# Designing a minibinder against a Clostridium SIS domain-containing protein

The target is an SIS domain-containing protein from Clostridium.

Target sequence: MEIMKERDFYDVFELVEKADKNYVYGSGAVQKNAAKDLKRSMIFGNKLIYVIEGREETNIILDALSSKDIFFLLSLSGNNLFMNEFAQKLKEKDVKIISITQVGNNELASISDISLQFYTHPISVGENKTKLYSTTQFFLINQILLLKYLEYR

Starting binder sequence: MQEENAEKLQKIYDEYKAKFEASGPNVDLRIKMIEAVFKSTAKSLIRFPDFGEAIIDVFRQLADAILAIADDESLEELISLMFQPKDD

Modelled complex:
């Protein structure tokens, strides 16, 4: 993204309002916390989002899903194997997918009907200079989604 | 409004960075943490200009959390809440 560009989220909220049920699933521990945070935030907008917490629940819910449902999928890399297999199964059922990932080309974003992306910056820690990436933007996006949703409805 | 919010964010970042240099555990790591959050937040100000005050407030809350760390155990816990390896 080379220039400053505003995002309005109208596309997201049209899907959210038209859906029978809204669901959210996070790939890893931080993403699962962010999924719960999205549910909590949207309650203030009077919109219920169902959190699917574990891999076993994703298999169970698939039988109940239809093209009238949407799924928020949260992944930092967008290349988590299980997440992307689940996304493909959602696509086969015509479930709409809204993904939240870091900026860049990734498989989850390419599968998704709407891809929301954020920039993250790493730190290097320890003797091996292991890179850790900031995940606070998941929670910031959740807050912005709520504020924009309150404007929308 | 974007330039005003960017300048405000930079000022807040500089103030917190100076506070970290004065005290607390593992100053270098905490400075790296707030710098990463600052750079990420600055990009959010560009993407969501109408929410600049809310974005800056979130940054201030995160900076306060990093500043409040009193020992290495609490710092390690905060890192696990705010950061992760690229692969999730």
């Amino acid at each position: 993204m080379e220039i400053m560009k505003e995002r309005d989220f109208y596309d997201v909220f049209e899907l959210v309002e038209k859906a029978d049920k809204n669901y959210v699933y996070g790939s890893g521990a931080v993403q699962k916390n962010a999924a719960k945070d999205l549910k909590r935030s949207m309650i203030f907008g009077n919109k219920l989002i169902y959190v699917i917490e574990g891999r076993e629940e994703t298999n169970i819910i698939l039988d109940a899903l239809s093209s009238k449902d949407i799924f928020f999928l949260l992944s930092l890399s967008g290349n988590n194997l299980f997440m992307n297999e689940f996304a493909q199964k959602l696509k086969e059922k015509d479930v709409k997918i809204i993904s939240i990932t870091q900026v860049g080309n990734n498989e989850l974003a390419s599968i998704s009907d709407i891809s929301l992306q954020f920039y993250t910056h790493p730190i290097s820690v320890g003797e091996n200079k292991t890179k850790l990436y900031s995940t606070t933007q998941f929670f910031l996006i959740n807050q912005i989604l709520l504020l924009k949703y309150l404007e929308y409805r | 409004m974007q330039e005003e919010n960017a300048e405000k964010l930079q000022k807040i970042y500089d103030e917190y960075k100076a506070k970290f240099e004065a005290s607390g555990p593992n100053v270098d790591l905490r400075i790296k943490m707030i710098e990463a959050v600052f750079k990420s937040t600055a990009k959010s100000l560009i993407r969501f200009p109408d929410f600049g005050e809310a974005i800056i407030d979130v940054f201030r809350q995160l900076a306060d959390a990093i500043l409040a760390i009193a020992d290495d155990e609490s710092l390690e816990e905060l890192i696990s809440l705010m950061f992760q390896p690229k692969d999730d």

All structures and effects on binding described here are computer predictions, not laboratory measurements.

## Candidate 1: Arg47His + Gln84Ala

These two binder swaps are predicted to be tolerated. Arg47, in helix 2, hydrogen-bonds to the backbone of target Gln117, whereas histidine rests against target Tyr119. In the binder's tail, Ala84 gives up glutamine's hydrogen bond to target Gln31 but keeps the backbone pairing with Tyr133. The starting design stays.

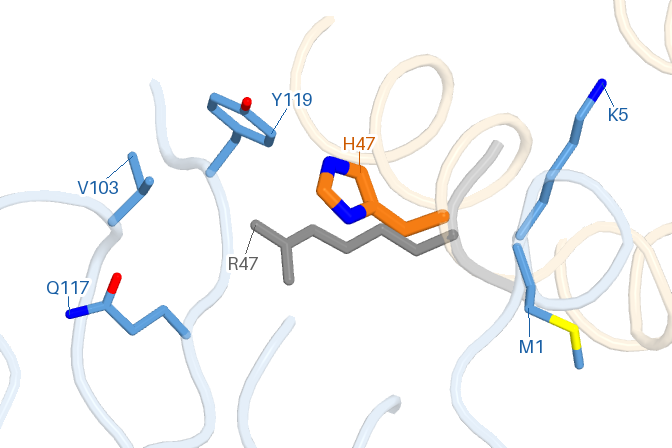
Arg47His near target Gln117 and Tyr119, with the old side chain gray, the new one orange and target residues blue. Throughout, dashed lines are the polar contacts of just the one model drawn; a bond that most other predictions lack is treated as absent in the text.

## Candidate 2: Val37Glu + Ile55Val

This pair ranks better and becomes the best design so far. Val37, in helix 2, only grazes target Ser134 and Thr136; glutamate hydrogen-bonds to both. In helix 3, the shorter Val55 keeps target Leu140 but loses Ile144. Pairing a carboxylate with hydroxyl-bearing residues is the likelier benefit, although the swaps are not separated.

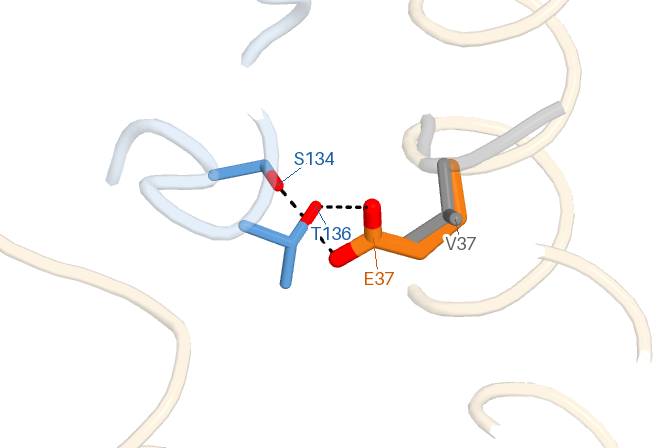
Val37Glu beside target Ser134 and Thr136.

## Candidate 3: Glu37Gln

Predicted binding is weaker with glutamine, so Glu37 stays. The amide still hydrogen-bonds to target Ser134 and Thr136, though it packs less against Thr136. Since the bonds survive, the charge may matter: a carboxylate generally accepts stronger hydrogen bonds than an amide.

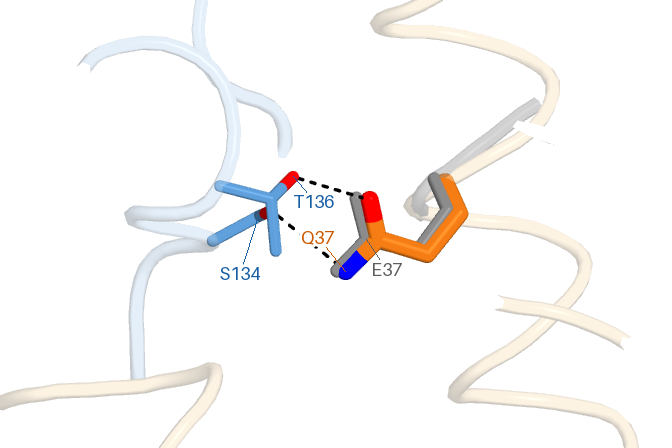
Glu37Gln with target Ser134 and Thr136.

## Candidate 4: Glu37Val + Phe48Asn

The combination is predicted to be damaging and is dropped. Valine cannot make Glu37's hydrogen bonds. Phe48, in the loop after helix 2, lies against target Phe9 and Ile144, while the small, polar asparagine reaches only Ile144. Either loss could be responsible.

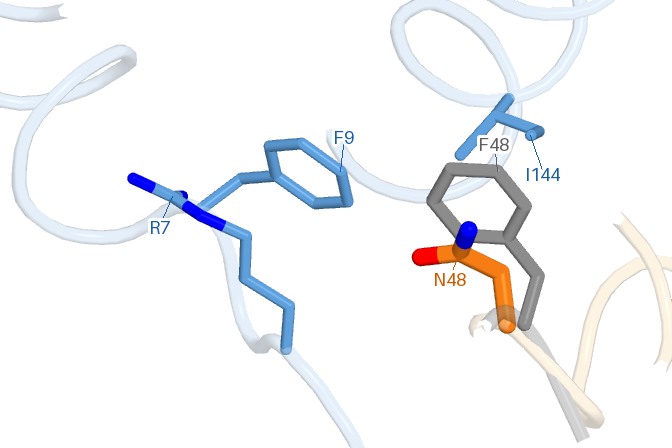
Phe48Asn near target Phe9 and Ile144.

## Candidate 5: Lys32Arg + Thr41Val

The ranking is about the same, and neither helix 2 swap is kept. Arg32 retains lysine's hydrogen bond to the backbone of target Ser124, and its positive charge, but loses the packing on Ile123. Residue 41 hardly reaches target Gln137 as either threonine or valine.

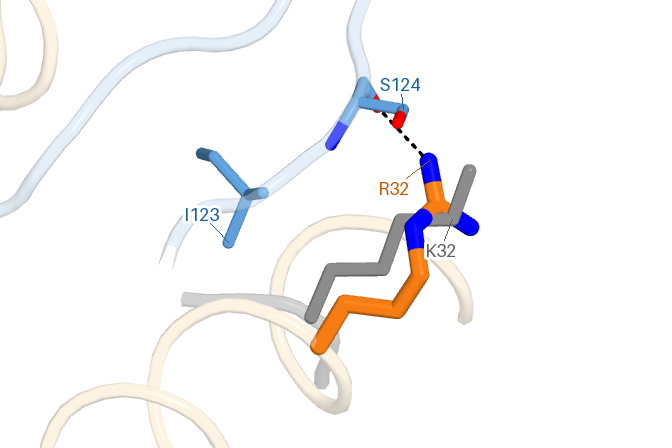
Lys32Arg beside target Ile123 and Ser124.

## Candidate 6: Leu81Ser + Asp88Ser

This candidate ranks worse and is set aside. The binder's terminal Asp88 hydrogen-bonds to target Ser27, Ser75 and Ser77, which serine merely brushes. Residue 81, in helix 4, has little target contact either way, but losing leucine could unsettle the binder itself. The pair leaves the cause open.

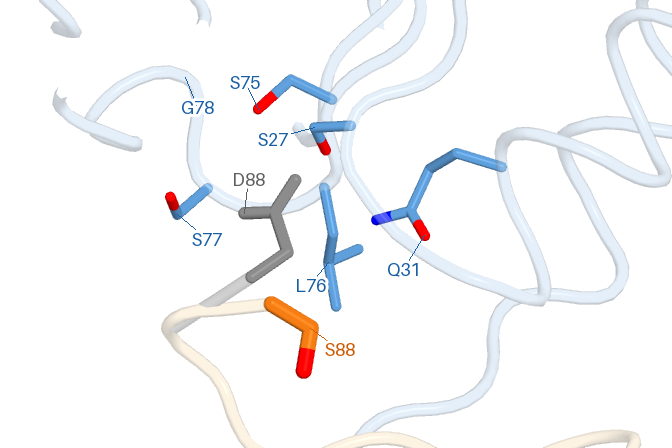
Asp88Ser among target Ser27, Ser75 and Ser77.

## Candidate 7: Glu37Val + Ser44Thr

Together these swaps weaken predicted binding, and both are discarded. Thr44, in helix 2, preserves serine's hydrogen bond to target Gln137 and adds packing on Leu140. Val37 again forfeits the bonds to target Ser134 and Thr136, making it the more plausible cause.

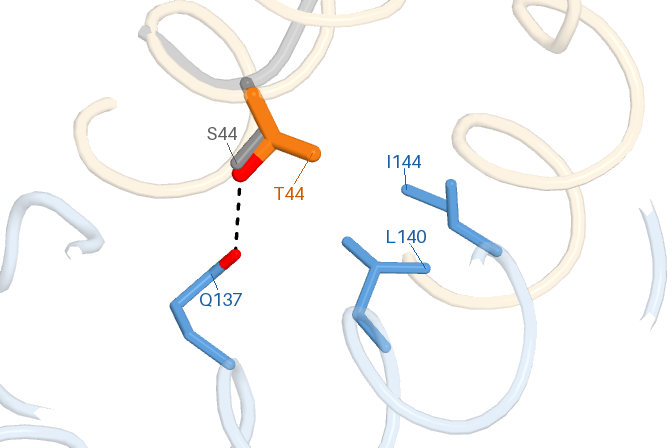
Ser44Thr near target Gln137, Leu140 and Ile144.

## Candidate 8: Leu81Val + Phe83Ile

This pair ranks far worse than the best design so far, which stays. The ring of Phe83, in the tail, spans target Ile123, Leu132, Tyr133 and Ser134. Isoleucine reaches only Ile123 and Leu132, suggesting that it underfills the site. Val81 remains peripheral, but valine's poor fit to helices may also contribute.

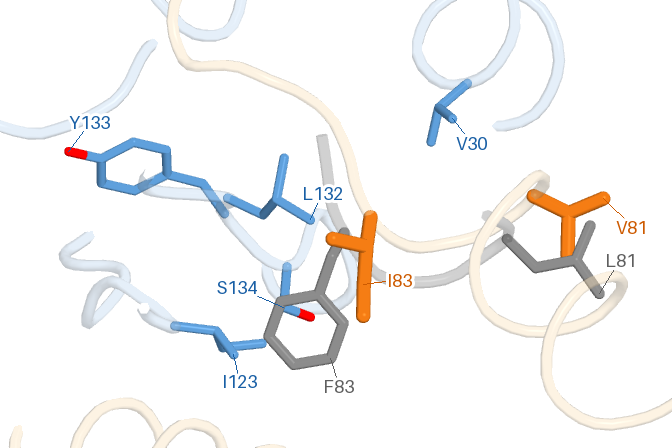
Leu81Val + Phe83Ile with target Val30, Ile123, Leu132, Tyr133 and Ser134.

## Candidate 9: Arg47Lys

Lysine is predicted to be tolerated, but is not adopted. In the best design so far, Arg47 lies against target Met4 and the like-charged Arg7. Lysine instead hydrogen-bonds to the backbone of target Gln117. Neither arrangement appears to be preferred.

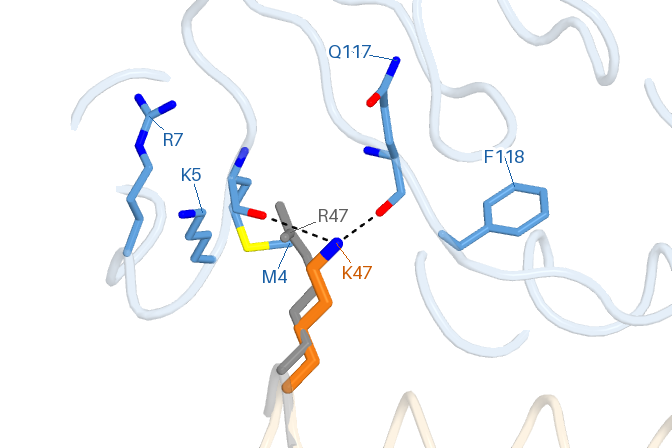
Arg47Lys among target Met4, Arg7 and Gln117.

## Candidate 10: Asp88Gln

The swap is predicted to be damaging, so aspartate remains. Glutamine loses the hydrogen bonds to target Ser27, Ser75 and Ser77, along with those to the neighboring backbone. Its longer side chain may fit poorly in this polar site.

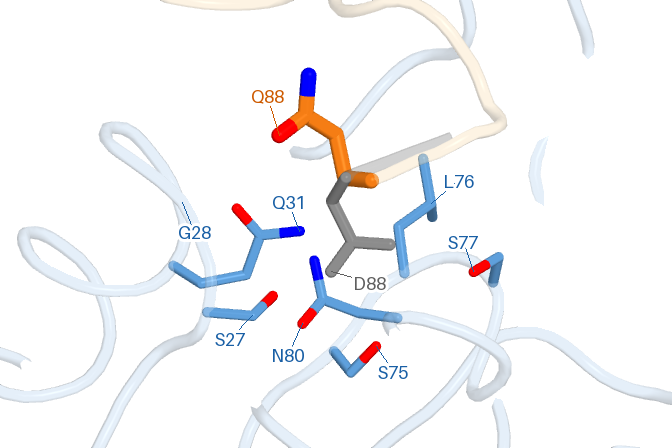
Asp88Gln near target Ser27, Ser75, Ser77 and Asn80.

## Candidate 11: Phe48Arg

With arginine here, the binder ranks worse, and Phe48 is retained. Arg48 leaves target Phe9 and Ile144 and lies against Glu6. An oppositely charged neighbor apparently cannot make up for leaving that hydrophobic patch.

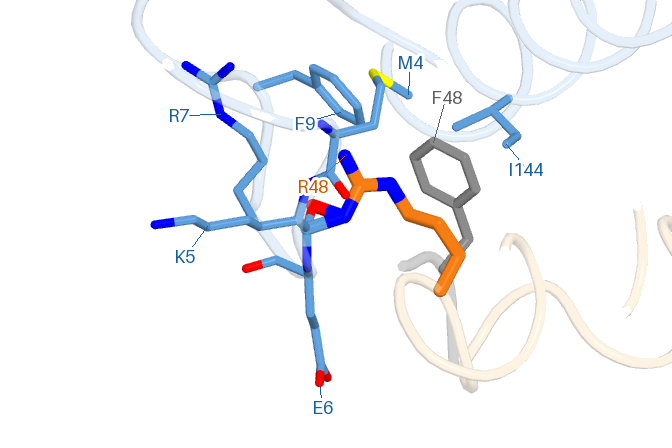
Phe48Arg with target Glu6, Phe9 and Ile144.

## Candidate 12: Met82Gln + Lys86Leu

Predicted binding is essentially unchanged, and the pair is not carried forward. Gln82, in helix 4, keeps its backbone's hydrogen bonds to target Thr135 but loses methionine's packing on Thr136. In the tail, Leu86 adds target Leu76 and Ser77 to lysine's contact with Tyr133. A loss and a gain may cancel, or both may be minor.

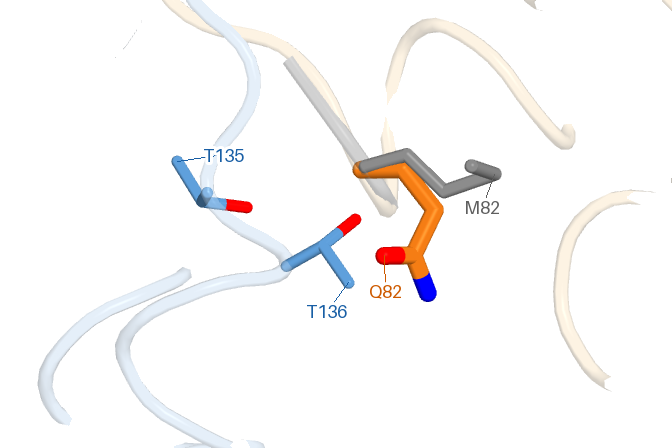
Met82Gln beside target Thr135 and Thr136.

## Candidate 13: Lys32Glu + Lys86Leu

Predicted binding is stronger, making this the best design so far. Glu32 keeps the contacts with target Ile123 and Ser124 while removing a positive charge near target Lys129. Leu86 spreads beyond target Tyr133 to Leu76, Ser77 and Gln102. Relief of repulsion and broader packing are both plausible, and neither swap is tested alone.

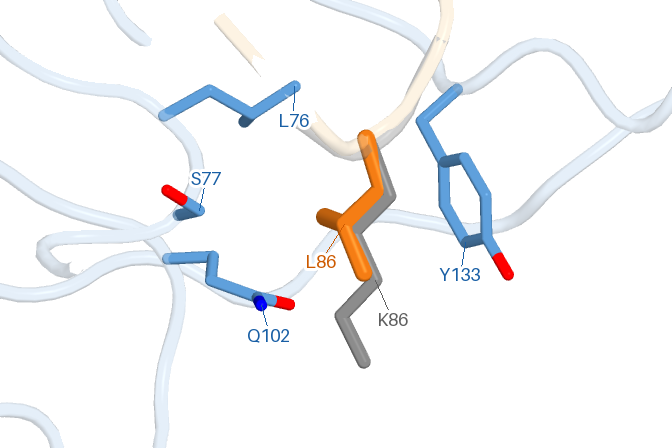
Lys86Leu among target Leu76, Ser77, Gln102 and Tyr133.

## Candidate 14: Phe48Met + Phe83Leu

The pair is predicted to be severely damaging and is rejected. Met48 holds target Ile144 but loses Phe9, and Leu83 loses target Tyr133. Both replacements are hydrophobic, which suggests that a broad, flat ring matters at one or both sites.

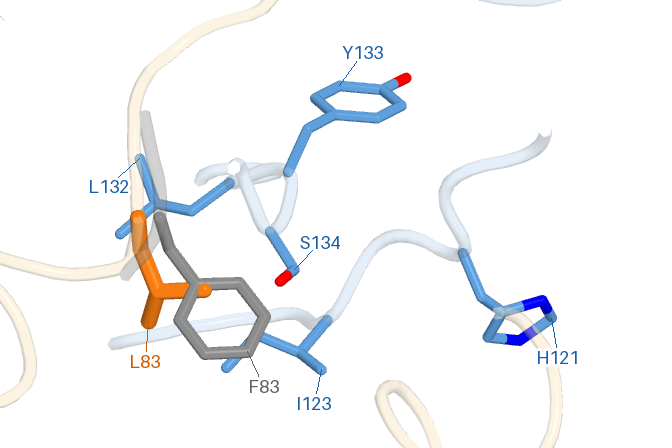
Phe83Leu near target Ile123, Leu132, Tyr133 and Ser134.

## Candidate 15: Asp88Ser

On its own, this swap is predicted to be tolerated, though Asp88 stays. The hydrogen bonds to target Ser27, Ser75 and Ser77 disappear, and the backbone of Ser88 bonds to target Gln31 instead. The contacts do not readily explain why serine is acceptable when glutamine is not; size may matter. The result casts suspicion on Leu81Ser in candidate 6, although the surrounding sequence has since changed.

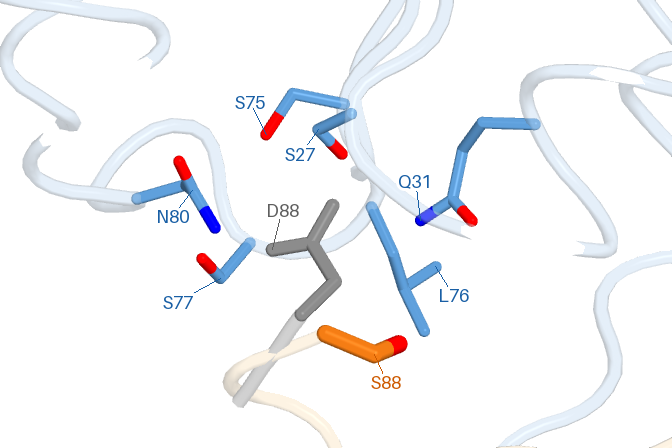
Asp88Ser with target Ser27, Gln31, Ser75 and Ser77.

## Candidate 16: Arg47Met

Methionine is predicted to be advantageous and is kept. It gives up arginine's hydrogen bond to target Gln117, packs against Met4 and preserves the backbone pairing with Arg7, now without like charges side by side. Since lysine and histidine (the latter in a pair) bring no gain, the benefit may come from combining a neutral side chain with flexible, nonpolar packing.

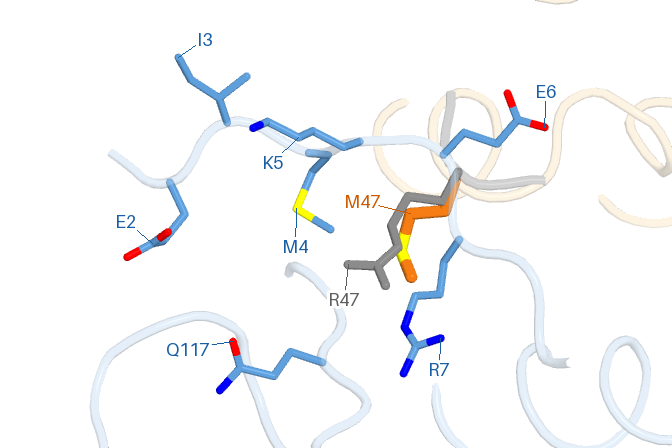
Arg47Met near target Met4, Arg7 and Gln117.

## The final design and what the target favors

Candidate 16 is the best overall. It carries Lys32Glu + Val37Glu + Arg47Met + Ile55Val + Lys86Leu and ranks far better than the start, with a confidently predicted interface.

Final binder sequence: MQEENAEKLQKIYDEYKAKFEASGPNVDLRIEMIEAEFKSTAKSLIMFPDFGEAVIDVFRQLADAILAIADDESLEELISLMFQPLDD

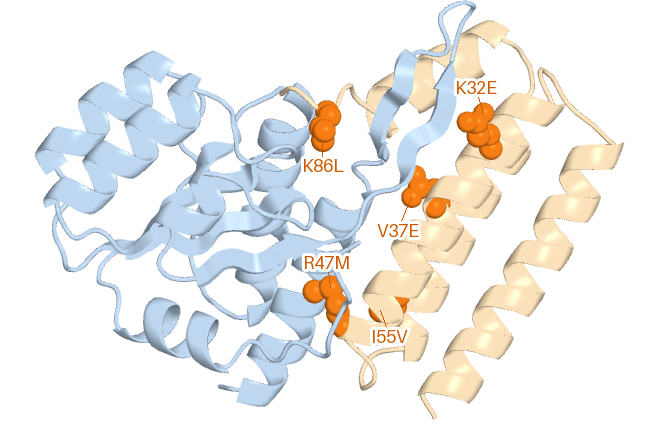
The final complex, with the target pale blue, the binder pale orange and side chains that differ from the start as orange spheres.

The predictions favor aromatic rings at binder positions 48, against target Phe9 and Ile144, and 83, against the target strand from Leu132 to Ser134. Every candidate replacing either ring ranks worse, though only position 48 is tested alone. They also favor glutamate at binder position 37, facing target Ser134 and Thr136, and methionine at 47, beside target Met4 and Arg7. Glu32 and Leu86 are supported as a pair. Binder position 88 accepts aspartate or serine, so its extensive hydrogen bonding appears dispensable.

The rest of the modelled interface includes binder Ser40 and Ser44 against target His121 and Gln137, helix 3 on target Leu140 and Thr136, and backbone bonds from binder residues 82 and 84 to target Thr135 and Tyr133.

The predictions argue against replacing either ring, neutralizing Glu37 or placing glutamine at 88. More tentatively, they favor keeping Leu81 and avoiding positive binder charges near target Arg7 and Lys129.